Researcher: The site on this bacterial PfkB family carbohydrate kinase mixes exposed strand backbone with polar and greasy side chains. How can a minibinder satisfy the hydrogen-bonding groups while covering the hydrophobic ones?

The target is MKVLNVGSLNIDHTYQLERIVAPGETITSKQMSVYAGGKGLNQSIAIARAGIEVYHAGKIGIDGQFLIELCNDSGVNSTFIETGVIPTGNAIIQVTSQGQNSIILYPGANRSLDKAWMTKF

The starting binder is SDEDQVREVMSRAEIRPAGPGILVVVVPISESKSERVHSKIVRAAIAYVRRLEREHPEYEWNLLILSV

Modeller: Every structure here is computed rather than measured, as is every gain, loss or tie. The binder's third strand pairs with the backbone of target K2, L4 and V6, while its second helix lies against target M1, K39, N42, I47 and I52. I mark target residues as such; the others are the binder's. The best design so far is the reference, beginning with this one.

Researcher: Were the binder to carry L63N/L66F, how would it fare?

Modeller: Likely worse than the reference. On the strand, L63 pairs with target K2 and L4 and packs against target V3, whereas N63 only grazes target K2. F66 takes up backbone bonds to target L4 and V6, suggesting that the pairing has slipped.

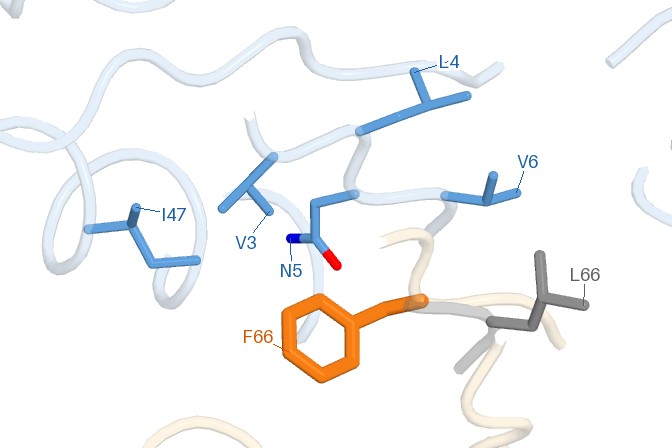
L66F beside target V3, L4, N5, V6 and I47, with the old side chain gray, the new one orange and target residues blue. The close-ups each come from a single predicted structure, whose polar contacts are dashed; some don't hold up in repeat predictions, and the text doesn't count them.

Researcher: Is the L63Y/V68A variant expected to bind worse?

Modeller: Yes, much worse. Y63 keeps the leucine's contacts, but the small A68 no longer reaches target L113 and M118. Losing that hydrophobic cover at the strand's end may be costly, though the tyrosine could share the blame.

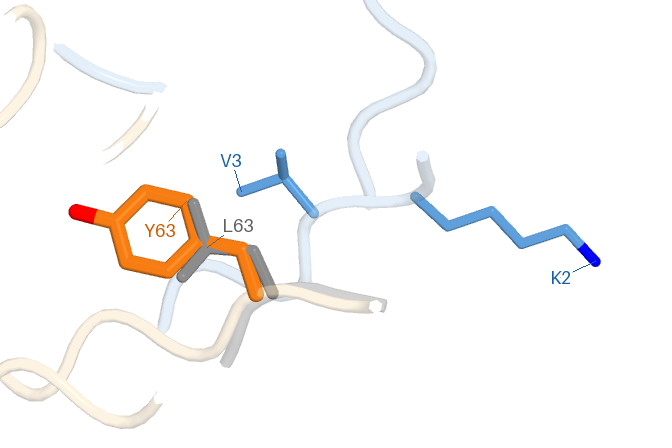
L63Y beside target K2 and V3.

Researcher: Does E35Q/S67Y reduce the predicted hold on the target?

Modeller: No, the modelled hold becomes firmer, and this design becomes the reference. On the helix, Q35 keeps the glutamate's contacts with target K39 and N42. S67 offers only a backbone bond to target V6; Y67 retains it and packs against target N5, V6, G7, G40 and Q43. Glycines leave room for a flat ring, which plausibly helps, although neither swap is tested alone.

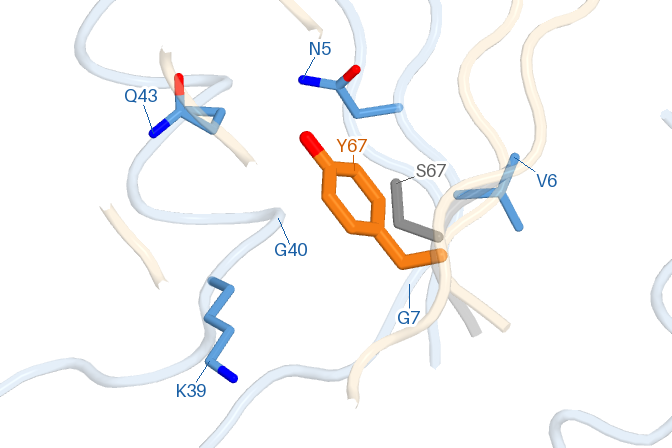
S67Y among target N5, V6, G7, K39, G40 and Q43.

Researcher: How would N62S/Y67I fare against that reference?

Modeller: Likely far worse. N62 hydrogen-bonds to the backbone of target K2, which the shorter serine hardly reaches. I67 gives up both the ring's packing and the backbone bond to target V6, so the strand appears loosened at both ends.

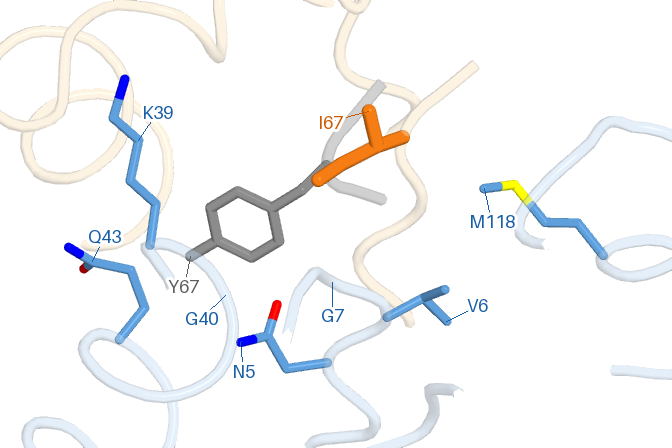
Y67I among target N5, V6, G7, K39, G40, Q43 and M118.

Researcher: Is W61F/L63E predicted to bind worse?

Modeller: Yes, worse. Position 61 makes little contact with either ring. E63 loses the leucine's pairing and its packing on target V3, and backbone bonds to target K2 pass to N62 and L64. A carboxylate probably suits that hydrophobic neighbour poorly.

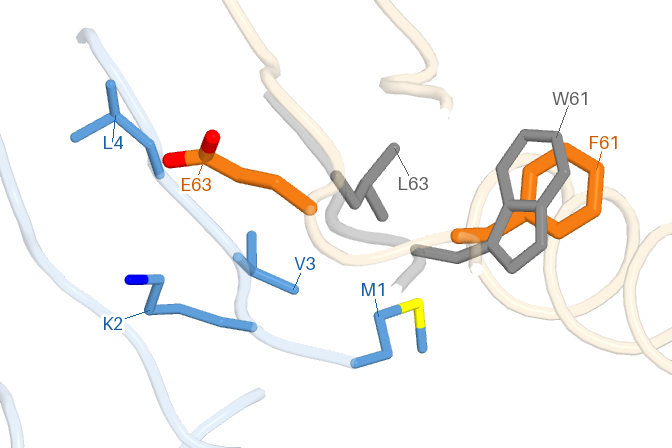
L63E and W61F near target M1, K2, V3 and L4.

Researcher: Does E53R/I65V weaken the modelled hold?

Modeller: No, it is predicted to stay about the same. R53 drops the helix's hydrogen bond to the backbone of target M1, which therefore looks dispensable. V65 loses packing on target N5 but stays paired with target L4 and V6, as suits another branched, strand-favoring residue.

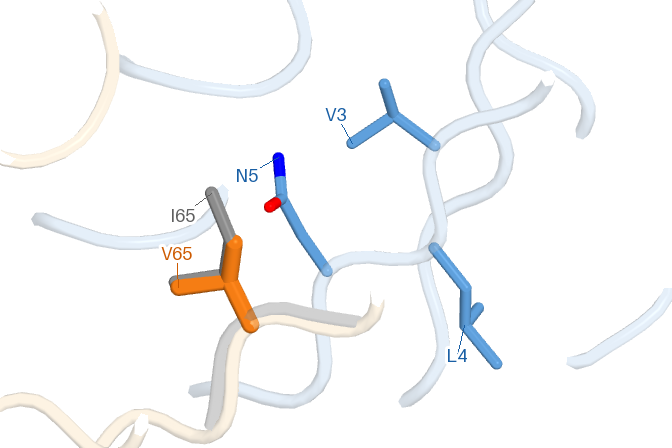
I65V beside target V3, L4 and N5.

Researcher: Were the binder to carry L64I/Y67L, how would it compare?

Modeller: Likely worse. L64 packs against target L4 and F121, while I64 reaches only the former. L67 keeps the backbone bond to target V6 but none of the ring's packing, hinting that greasiness alone cannot replace the tyrosine's shape.

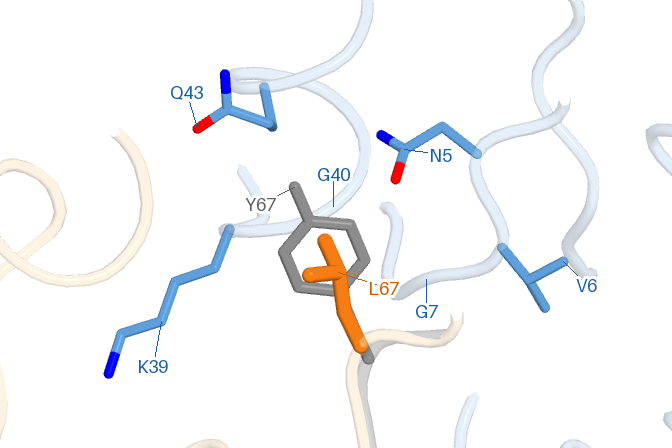
Y67L among target N5, V6, G7, K39, G40 and Q43.

Researcher: Is the H38Q/V49I variant expected to bind worse?

Modeller: No, about equally. Both swaps are on the helix and preserve their contacts: Q38 lies against target K39 as the histidine does, and I49 covers target M1 as the valine does.

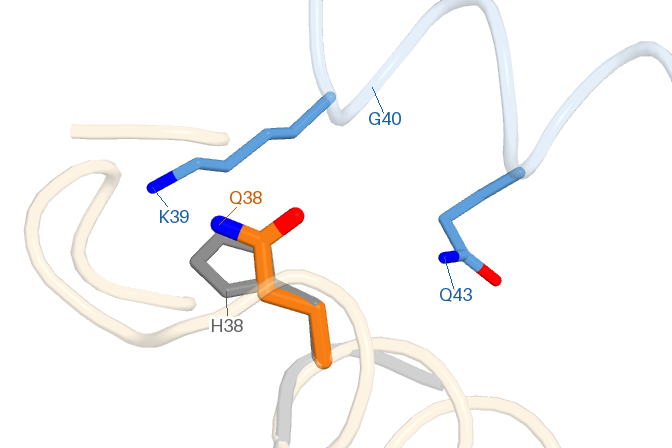
H38Q near target K39, G40 and Q43.

Researcher: Does E53Y/L64F reduce the predicted hold?

Modeller: Yes, severely, and no reliable bound arrangement emerges. Rings replace the glutamate bonded to target M1 and the leucine against target L4 and F121. Crowding is conceivable, but there are no trustworthy new contacts to explain the result.

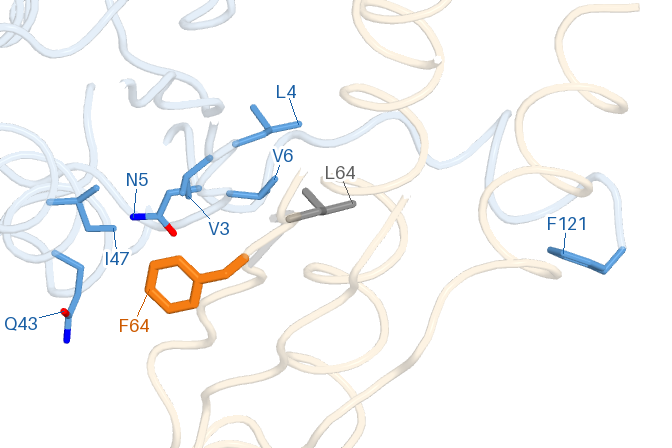
L64F with target V3, L4, N5, V6, Q43, I47 and F121.

Researcher: How would the binder fare with V42I/I65V?

Modeller: Likely on par with the reference. On the helix, I42 packs against target Q43 and I47 just as the valine does, and V65 preserves the strand pairing. A methyl group more or less seems tolerable at these positions.

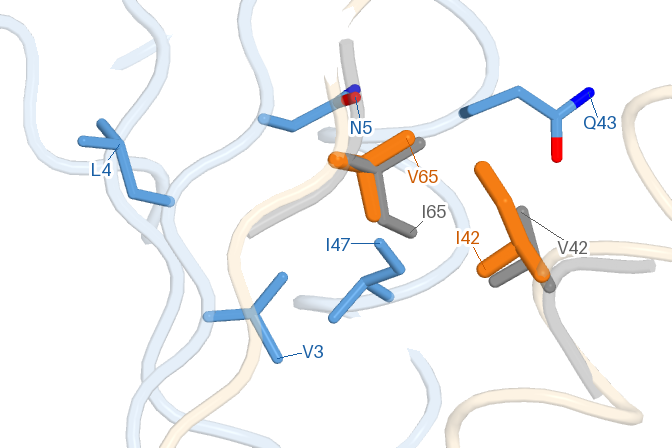
I65V and V42I with target V3, L4, N5, Q43 and I47.

Researcher: Is Q35E/S39T predicted to bind worse?

Modeller: Yes, far worse. E35 loses the glutamine's contacts with target K39 and N42, although T39, further along the helix, bonds to target Q43, which the serine only brushes. Glutamate makes those lost contacts in the starting binder, so its charge alone is an unconvincing explanation.

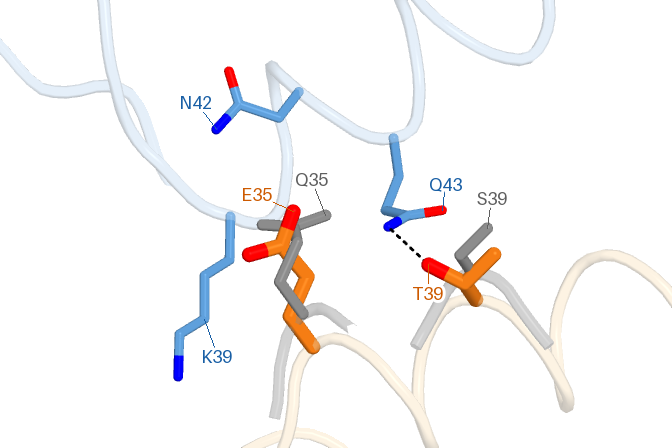
Q35E and S39T beside target K39, N42 and Q43.

Researcher: Does V42Y/R50L loosen the modelled hold?

Modeller: Yes, the predicted loss is large. Y42 leaves target I47 and bonds to target N5, while Y67 loses its packing on target Q43, so the rings may compete for space. On the same helix, L50 gives up most of the arginine's contact with target M1.

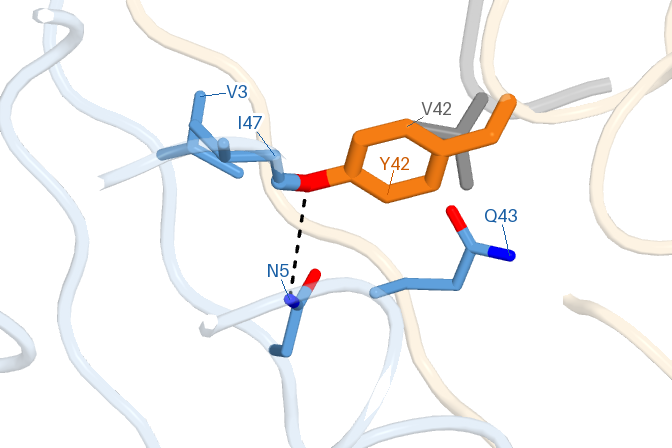
V42Y among target V3, N5, Q43 and I47.

Researcher: Were the binder to carry V49K/N62Q, how would it do?

Modeller: Likely far worse, and it sits differently on the target. K49 abandons the valine's packing on target M1, and Q62 moves from target K2 to target N5 and Q43. A long, charged side chain may not fit the valine's hydrophobic spot, but the rearrangement obscures the cause.

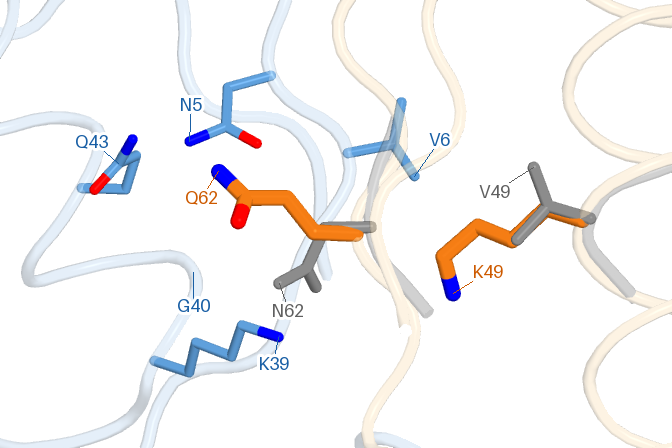
N62Q and V49K with target N5, V6, K39, G40 and Q43, the old binder laid onto the new pose.

Researcher: Is the V42T/L66I variant expected to bind worse?

Modeller: No, about equally. Threonine resembles valine in shape, so T42 still packs on target I47 while adding a hydrogen bond to target Q43. On the strand, I66 trades the leucine's contact with target V6 for another hydrophobic partner, target M118.

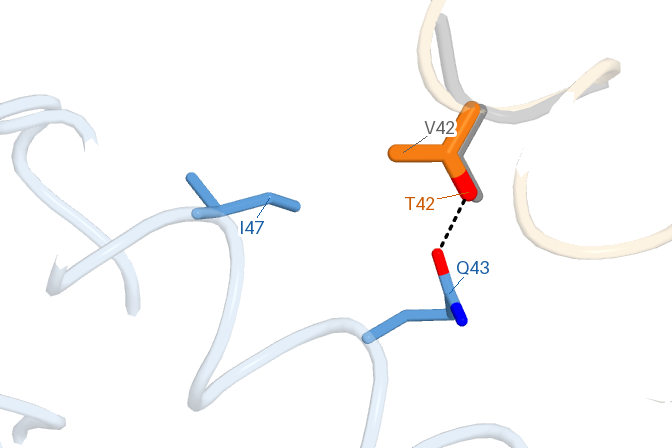
V42T beside target Q43 and I47.

Researcher: Does H38F/L63K reduce the predicted hold?

Modeller: Yes, greatly. F38 shifts from target K39 to target Q43. K63 lies against target K2 and loses target V3, while L64 takes over the backbone pairing. As with asparagine and glutamate, a polar residue at 63 seems to upset the strand's alignment.

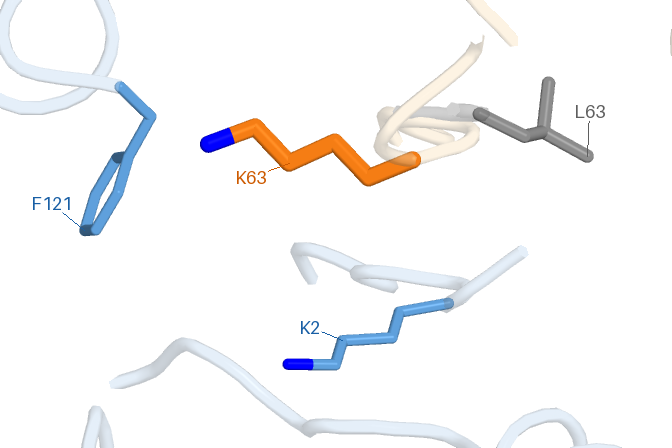
L63K with target K2 and F121, the old binder laid onto the new pose.

Researcher: How would K33R/I65V compare with the reference?

Modeller: Likely on par. The loop residue at 33 bonds to target K39 through its backbone, which arginine does equally well, and V65 stays paired. Y67 loses some packing without an evident penalty, so its individual contacts are not all essential.

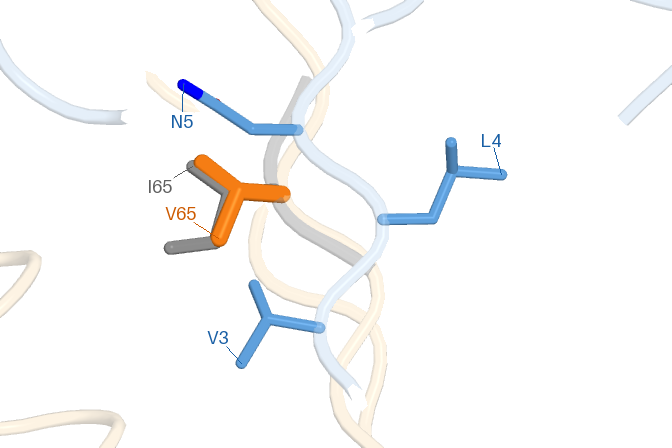
I65V alongside target V3, L4 and N5.

Researcher: Is V49Y/L66M predicted to bind worse?

Modeller: Yes, much worse, with the binder repositioned. Y49 leaves target M1 and only skims target V6, while M66 moves from target V6 to target M1. Since isoleucine is tolerated at 49 and lysine also accompanies a rearrangement, I infer that this position prefers a compact hydrophobic residue.

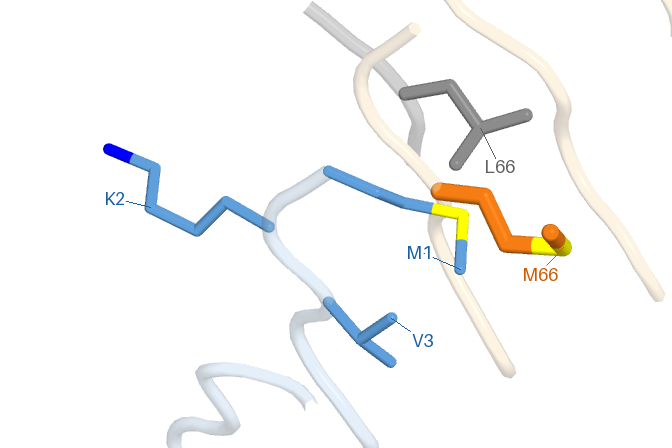
L66M with target M1, K2 and V3, the old binder laid onto the new pose.

Researcher: Does N62W/I65W weaken the modelled hold?

Modeller: Yes, a large drop is predicted. W62 packs against target K2, L4 and Y55 but lacks the asparagine's hydrogen bond. W65 still touches target N5 but loses the pairing with target L4 and V6. The extra bulk apparently cannot repay the broken backbone bonds.

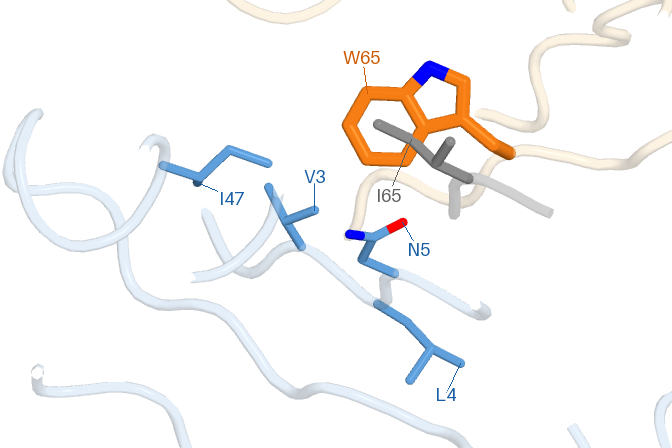
I65W among target V3, L4, N5 and I47.

Researcher: Were the binder to carry P28T/W61I, how would it fare?

Modeller: Likely better, so it becomes the reference. Position 28, on the second strand, makes no lasting target contact either way, and I61, like the tryptophan, only brushes target M1 and K2. Elsewhere, Q35 gains packing on target N42, and H38 and S39 engage target Q43. Threonine and isoleucine both favor strands and might steady the binder's sheet, but the swapped residues' own contacts do not explain the gain.

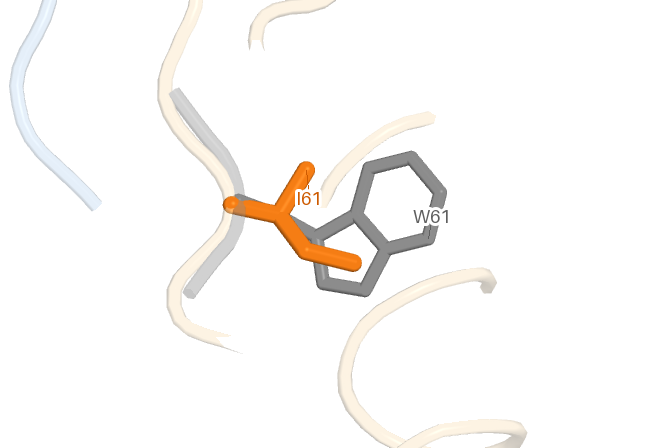
W61I, with no target residue close enough to be drawn.

Researcher: Which design comes out best overall?

Modeller: The one carrying P28T/E35Q/W61I/S67Y. It is predicted to bind far better than the start, and its interface is modelled with confidence.

Its sequence is SDEDQVREVMSRAEIRPAGPGILVVVVTISESKSQRVHSKIVRAAIAYVRRLEREHPEYEINLLILYV

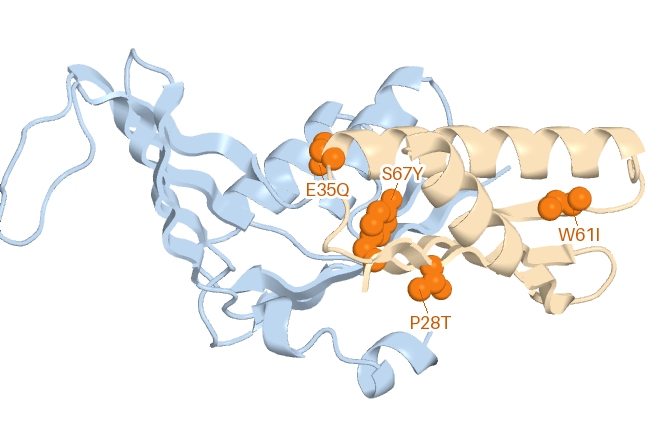
The whole final complex, with the target pale blue, the binder pale orange and side chains that differ from the start as orange spheres.

Researcher: What does this target want from a binder?

Modeller: The predictions favor a strand paired with target K2, L4 and V6, using leucine at 63 and isoleucine or valine at 65. They also favor asparagine at 62, leucine at 64 against target L4 and F121, leucine or isoleucine at 66, and tyrosine at 67 over target G7, G40 and Q43.

On the helix, they favor glutamine at 35 beside target K39 and N42, polar residues at 38 and 39 near target Q43, a small branched residue at 42 against target I47, and valine or isoleucine at 49 against target M1. Threonine at 28 and isoleucine at 61 appear to help indirectly as a pair.

They disfavor replacing L63, aliphatic residues at 67, large rings at 42, 49, 64 or 65, lysine at 49, and anything that pulls the strand out of alignment. Because the swaps come in pairs, each preference for a single position remains an inference.